# Tuning a minibinder against a Micromonospora Activator of Hsp90 ATPase 1 family protein

The binder covers one face of a β-sheet, the sheet's exposed edge and a neighboring helix. This surface, a mix of charged and nonpolar side chains, belongs to an Activator of Hsp90 ATPase 1 family protein from Micromonospora.

Target sequence: MPALRLFEAFADETARAHWLPDVEVRVRTATAPRSFRADWAGGPTRIVVGIDAVGESKARVNVLHEKLTGAEQAAELKAYWRDRLAALKALLETDGDQR

Starting minibinder, 92 residues: SNSNKWKKLKDPGYDSYISENGQLMIMGMGDPDMSEEEKKESRRNFLEIMKEEIEEGKISKEEIKDHKDFFEFMREEFPELADEILKLIDEQ

The two are predicted to dock like this:
């Protein structure tokens, strides 16, 4: 999928609801198609999302999740992000396969 | 070398890193077959994006301060780029 589709999945509230329905994400900055920064779940943690285009039809995402309280929260969020990013990948691959 | 800031965790198709001071980085969704060199280039691009946003004034001084530990971590892999960013932060 193009980088813009991946960016919109993070930055657009309606698109985000399809794979992150249970967390409040308050956008601080969004620069299409490459970056997105937001407060997570009402704070105090925050995310920085970077998106790389890979050729014309592929993209990669990097997530930095900051201001965690320690290793326990980080481990919980790692599992959460693995699950959510897998769901996002499946969602975008299904849409990409429609045509 | 003796930094205990970040621990690399391996998962199929992407890497994740957890720092002892409360940061988590997940890399590589969307391209499960990335080589180590491609992963390094992705991390470089992430730094370049953050640098540009600092230069453009898009990030508050408080948020920039929160990123400082991440930039220090990245000096191991990208010493010149990370030093440029850290110098830029000190000039803010």
């Amino acid at each position: 999928m193009p980088a813009l589709r991946l960016f919109e999945a993070f930055a657009d509230e309606t698109a985000r609801a399809h794979w992150l329905p249970d967390v409040e994400v308050r956008v601080r900055t969004a620069t299409a198609p490459r970056s997105f920064r937001a407060d997570w779940a009402g704070g105090p943690t925050r995310i920085v999302v970077g998106i790389d285009a890979v050729g014309e039809s592929k993209a990669r995402v990097n997530v930095l999740h900051e201001k965690l309280t320690g290793a326990e929260q980080a481990a919980e969020l790692k599992a959460y992000w693995r699950d959510r990013l897998a769901a996002l990948k499946a969602l975008l691959e299904t849409d990409g396969d429609q045509r | 070398s003796n930094s205990n800031k970040w621990k690399k965790l391996k998962d199929p198709g992407y890497d994740s890193y957890i720092s002892e001071n409360g940061q988590l980085m997940i890399m590589g969704m969307g391209d499960p077959d990335m080589s180590e060199e491609e992963k390094k280039e992705s991390r470089r691009n992430f730094l370049e994006i953050m640098k540009e946003e600092i230069e453009e004034g898009k990030i508050s001084k408080e948020e920039i301060k929160d990123h400082k530990d991440f930039f220090e971590f990245m000096r191991e892999e990208f010493p010149e780029l990370a030093d440029e960013i850290l110098k830029l932060i000190d000039e803010q």

The binder's third strand pairs with the target's sheet at Val63 and His65, while its first two helices lie across the sheet's face. Each round makes one mutation in the working design, the best variant so far. All structures and binding effects are computed, and none has been tested experimentally.

## Round 1: M27E

Let's start with M27E, which is predicted to leave binding unchanged. On the binder's third strand, glutamate rests against target Asn62 just as methionine does, and its charge finds no partner. Met27 stays.

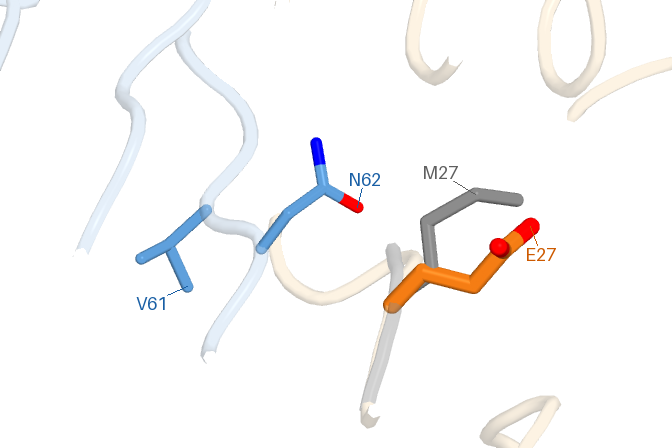
M27E beside target Val61 and Asn62, with the old side chain gray, the new one orange and target residues blue. In every panel, a dashed line is a polar contact in that particular model; a bond that most other predictions lack is treated as absent in the text.

## Round 2: E53D

Against the working design, E53D wins on predicted binding. Glu53, in the binder's first helix, hydrogen-bonds to target Ser35 and forms a salt bridge with Arg37. Aspartate keeps both and adds a bridge to target Arg34. One carbon shorter, it seems to place the same charge where both arginines can reach it. E53D is carried forward.

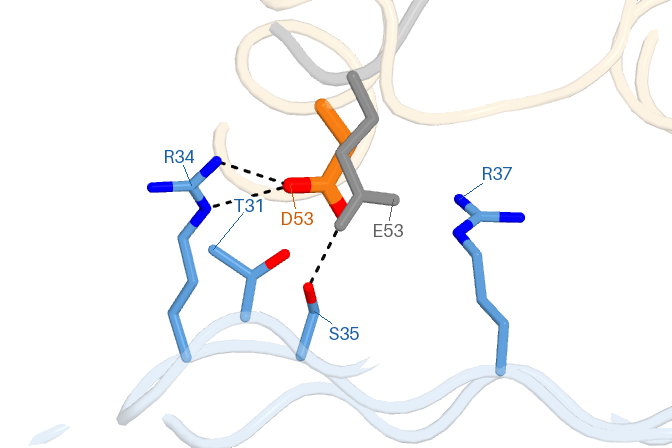
E53D with target Arg34, Ser35 and Arg37.

## Round 3: F46Q

With F46Q in place, modeled binding falls. Phe46 extends from the binder's first helix over target Val48, Gly50, Asn62 and Leu64. Glutamine only grazes the first three and loses Leu64. A flat ring probably covers this largely nonpolar patch better than a flexible amide can, so Phe46 stays.

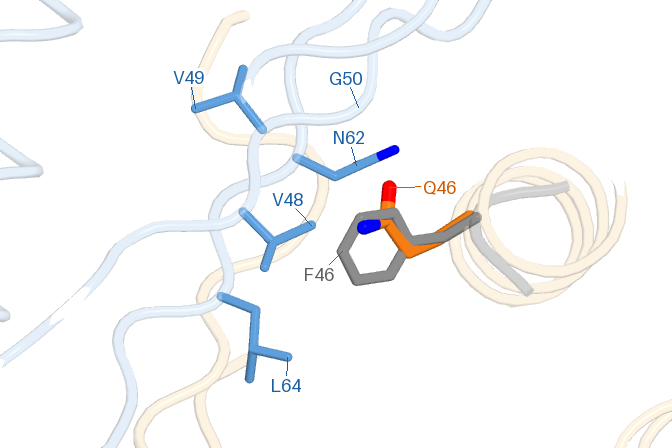
F46Q with target Val48, Gly50, Asn62 and Leu64.

## Round 4: E63Q

When E63Q is applied, binding is expected to weaken. Glu63, in the binder's second helix, forms salt bridges with target Arg28 and Arg37, which glutamine merely brushes. Because the two side chains are similar in size, the missing charge is the likely cause. Glu63 is retained.

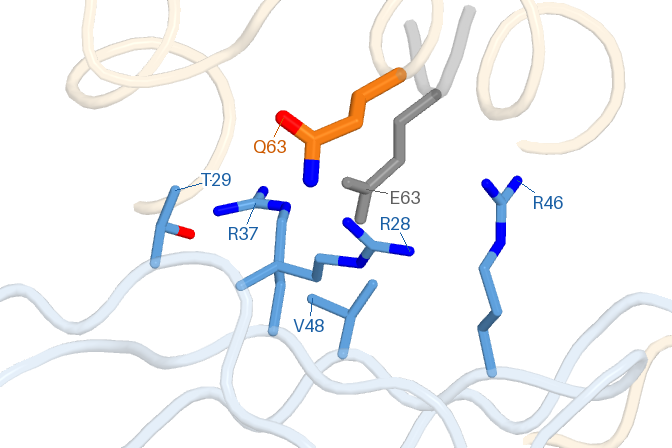
E63Q with target Arg28, Thr29 and Arg37.

## Round 5: D53S

For D53S, the computed verdict is a loss. Small, neutral serine gives up aspartate's links to target Arg34, Ser35 and Arg37 and makes no lasting contact of its own. New salt bridges from binder Asp31 and Glu38 to target Arg60 apparently cannot compensate. Asp53 stays.

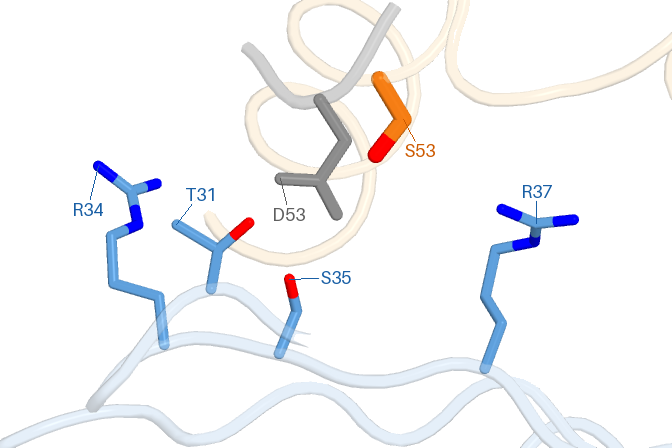
D53S with target Arg34, Ser35 and Arg37.

## Round 6: D53K

The D53K variant, set against the working design, is predicted to be a much weaker binder. Lysine hydrogen-bonds to target Thr31 and Ser35, but it loses both salt bridges and brings a positive charge near the arginines. Repulsion may explain why reversing the charge costs more than removing it. The mutation is dropped.

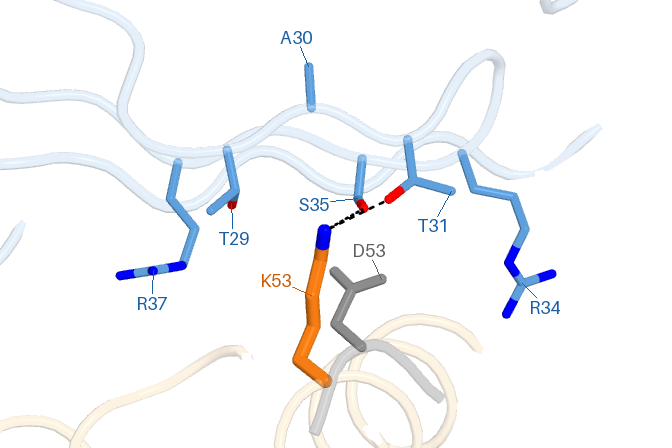
D53K with target Thr31, Arg34, Ser35 and Arg37.

## Round 7: I59L

Let's turn to I59L, which makes no appreciable difference to predicted binding. Ile59 sits in the loop between the binder's first two helices and leans on target Arg37. Leucine, equal in size but differently branched, does the same. The working design keeps Ile59.

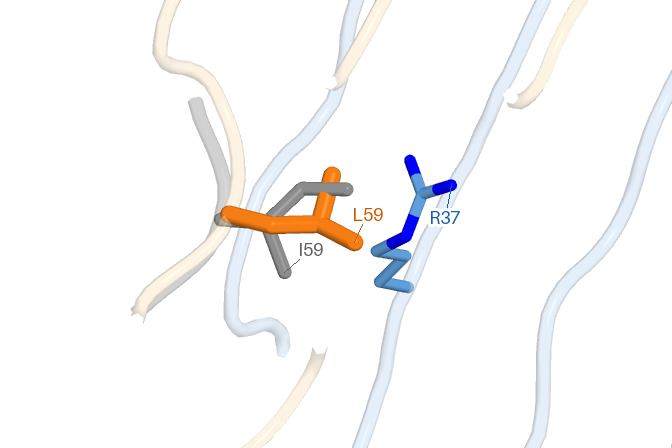
I59L with target Arg37.

## Round 8: I49F

Compared with the working design, I49F loses on modeled binding. Ile49, in the binder's first helix, lies against target Arg34 and Gly50, and phenylalanine also reaches Ser35 and Val48. Elsewhere, however, binder Asp11 loses its salt bridge to target Arg82, and binder Met29 leaves target Leu6 and Leu88. The bulky ring may shift how the binder sits. Ile49 stays.

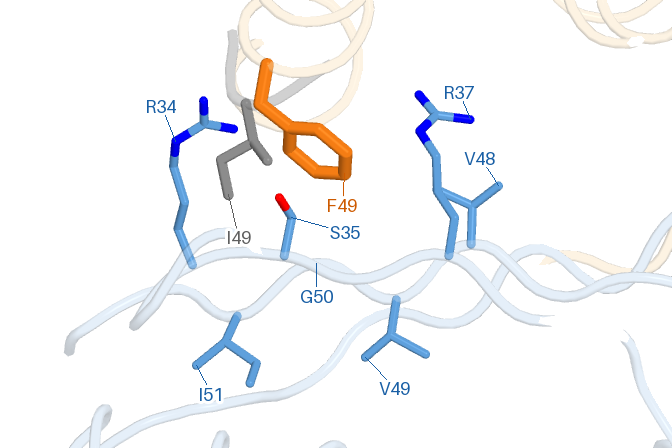
I49F with target Arg34, Ser35, Val48 and Gly50.

## Round 9: H67Y

With H67Y in place, predicted binding drops. His67, in the binder's second helix, hydrogen-bonds to target Arg37 and Glu66. Tyrosine keeps the Glu66 bond and gains contact with target Val48 and Leu64, but lacks the bond to Arg37. Histidine's compact polar link seems worth more than the extra packing, and it is retained.

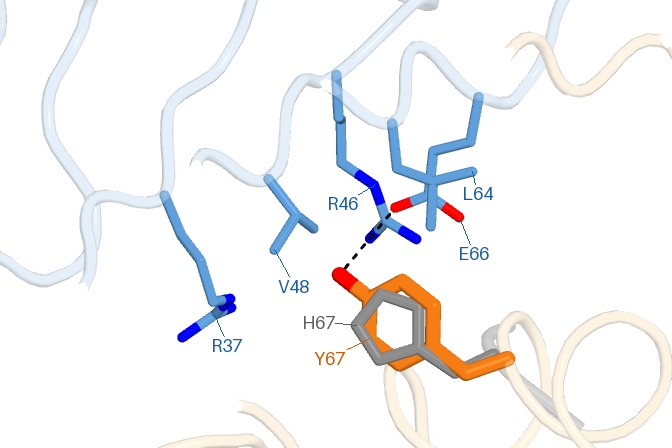
H67Y with target Arg37, Val48, Leu64 and Glu66.

## Round 10: F70Y

When F70Y is applied, binding is expected to hold steady. Phe70, in the binder's second helix, touches target Leu64, whereas tyrosine makes no consistent contact. Binder Met25 meets that leucine instead, perhaps offsetting the loss. Phe70 stays.

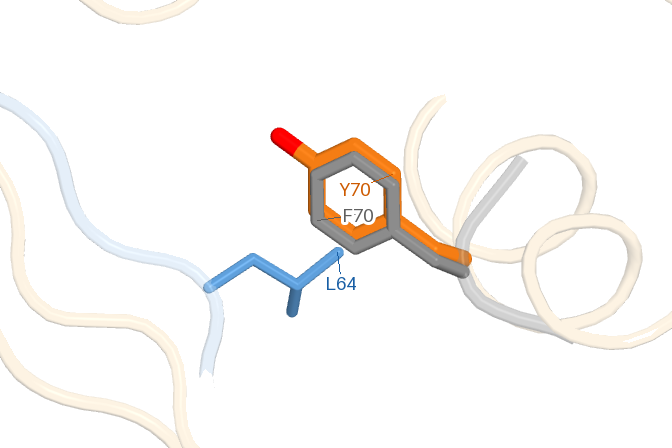
F70Y with target Leu64.

## Round 11: E52Q

For E52Q, the computed verdict is neutral. Glu52, in the binder's first helix, forms a salt bridge with target Arg34, while glutamine simply rests against it. This charge may be dispensable because binder Asp53 and Glu56 also pair with that arginine. The mutation is not adopted.

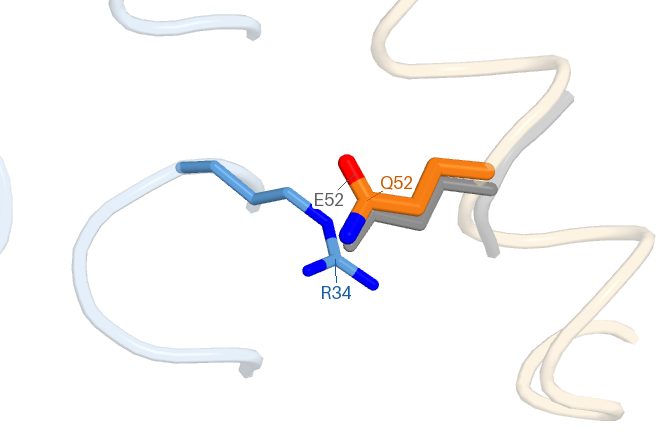
E52Q with target Arg34.

## Round 12: M27V

The M27V variant is predicted to bind about as well as the working design. Valine generally suits strands, but here it only skims target Val61 and Asn62. Methionine's fuller contact with Asn62 therefore appears to contribute little. Met27 remains.

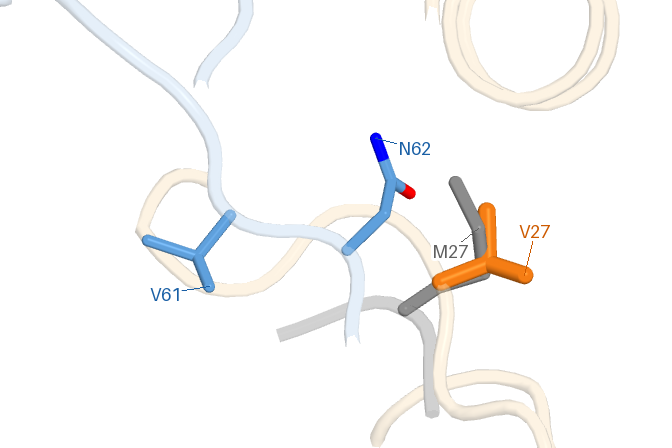
M27V with target Val61 and Asn62.

## Round 13: S1N

Let's consider S1N, which leaves modeled binding about where it is. Neither serine nor asparagine holds on to the target from the binder's N-terminus, consistent with the tie. Ser1 stays.

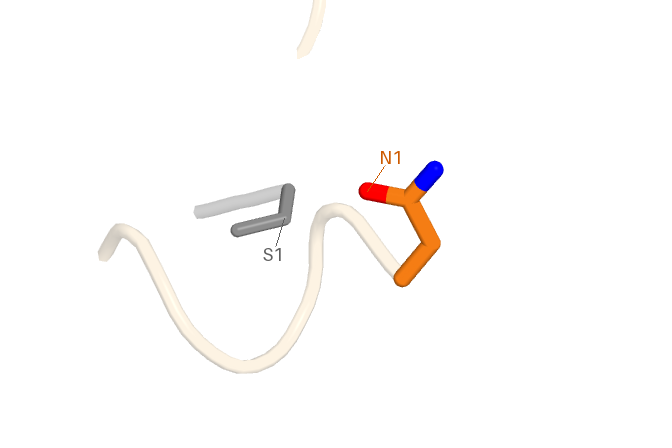
S1N, with the old binder laid onto the new pose and no target residue close enough to draw.

## Round 14: I49Y

Against the working design, I49Y is predicted to lose. Tyrosine hydrogen-bonds with target Arg34 and Asp52 but gives up isoleucine's contact with Gly50. Meanwhile, binder Asp53 and His67 lose their links to target Arg37, and binder Glu56 loses its bridge to Arg34. As with phenylalanine, a large ring seems to gain local contacts at the expense of others. Ile49 is kept.

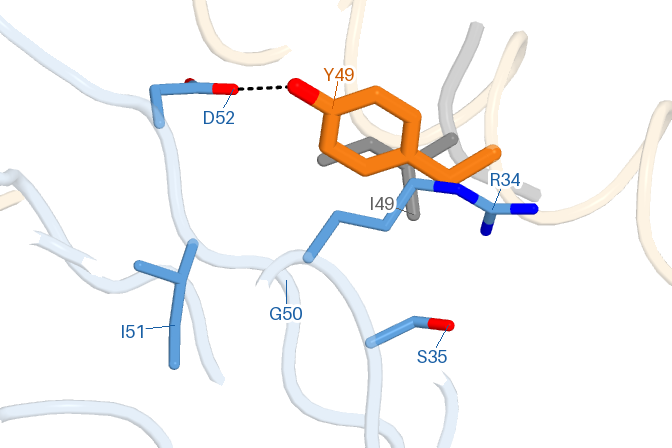
I49Y with target Arg34, Gly50 and Asp52.

## Round 15: I59V

With I59V in place, predicted binding rises. The smaller valine still leans on target Arg37, so the local contact does not explain the gain. Farther away, binder Tyr14 gains a hydrogen bond to the backbone of target Ala86, and the backbone bonds along the paired strands rearrange. I59V joins the working design.

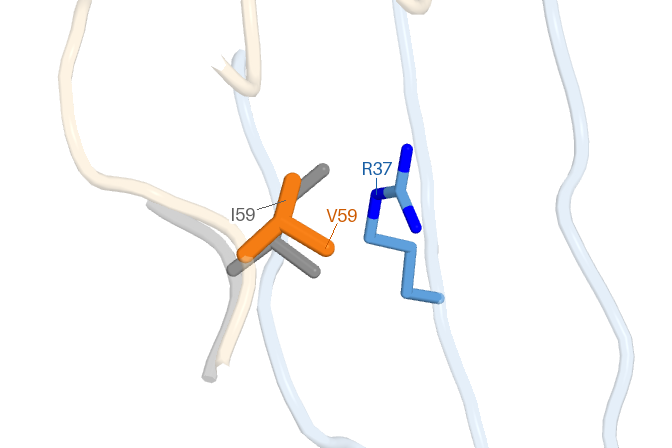
I59V with target Arg37.

## Round 16: F70M

When F70M is applied, binding is expected to stay level. Methionine has only a glancing contact with target Leu64, where phenylalanine sits more closely. Together with the tyrosine result, this suggests that binder position 70 bears little load. Phe70 remains.

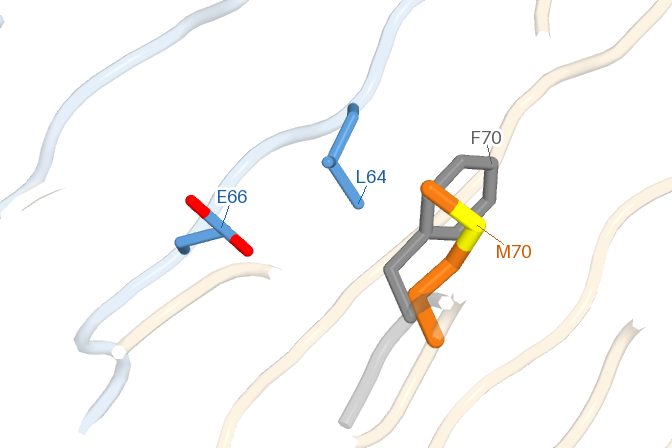
F70M with target Leu64 and Glu66.

## Round 17: L9Y

For L9Y, the computed verdict is a gain. On the binder's first strand, both leucine and tyrosine lie against Lys78 of the target's helix. The ring may offer a broader surface for lysine's long side chain. Binder Ile18 also gains contacts with target Ala71 and Ala75, so the benefit could be partly indirect. L9Y is carried forward.

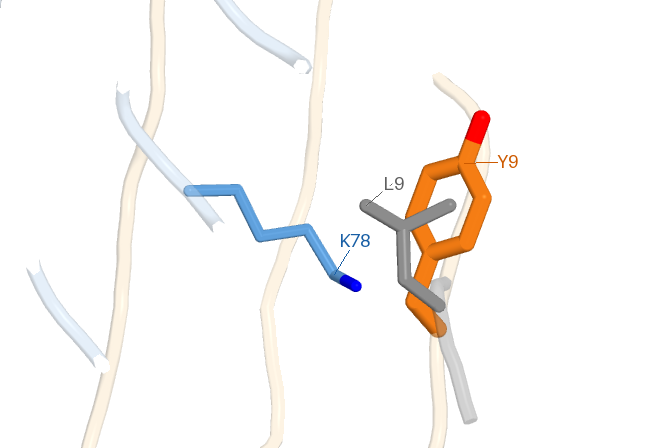
L9Y with target Lys78.

## Round 18: D53Y

The D53Y variant, set against the working design, is predicted to bind far more weakly. Tyrosine presses against target Thr29, Ser35 and Arg37 and keeps a hydrogen bond to Ser35, but both salt bridges disappear. Lost charge, perhaps compounded by bulk, is the likely cause. Asp53 stays.

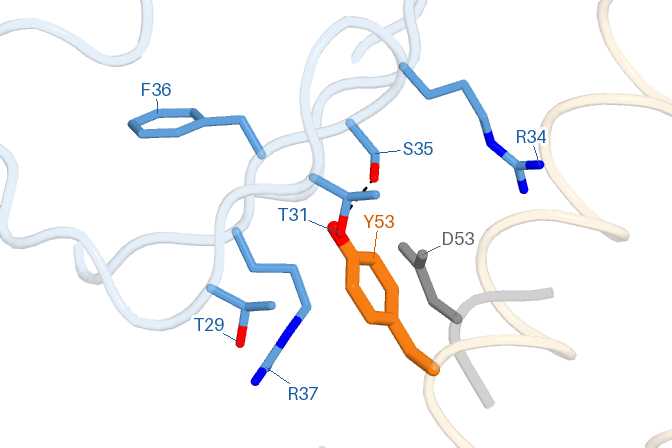
D53Y with target Thr29, Arg34, Ser35 and Arg37.

## The final design: E53D, I59V and L9Y

The best variant in the series combines E53D, I59V and L9Y. Its predicted binding is far better than the starting design's, and its interface is modeled with confidence.

Final sequence: SNSNKWKKYKDPGYDSYISENGQLMIMGMGDPDMSEEEKKESRRNFLEIMKEDIEEGKVSKEEIKDHKDFFEFMREEFPELADEILKLIDEQ

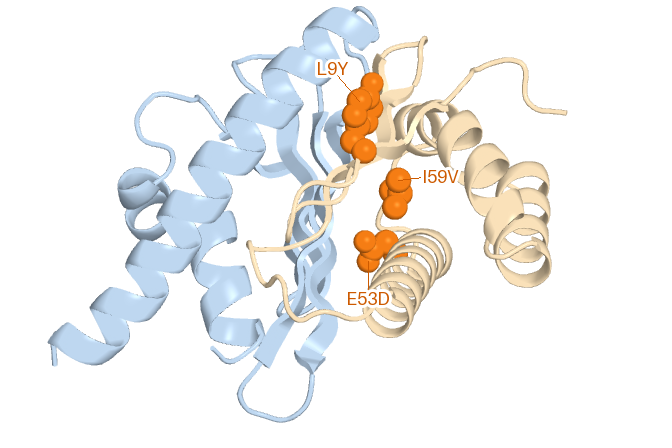
The final complex, with the target pale blue, the binder pale orange and the side chains changed by L9Y, E53D and I59V as orange spheres.

## What this target wants from a binder

The predictions favor acidic side chains facing the target's Arg28, Arg34 and Arg37, specifically aspartate at binder position 53 and glutamate at 63. Across the same sheet, they favor phenylalanine at binder position 46, isoleucine at 49, valine at 59 and a hydrogen-bonding histidine at 67. Against the target's helix, tyrosine is preferred to leucine at binder position 9. Backbone pairing along the sheet's edge completes the modeled interface, while binder positions 1, 27, 52 and 70 tolerate the substitutions tried.

The changes to avoid, according to the predictions, are removing the charge at binder position 53 or 63, putting a polar amide at 46, and introducing large rings at 49 or 67. Lysine or tyrosine at 53 is the most costly. Near this target's arginines, the models favor well-placed salt bridges and hydrogen bonds over added bulk.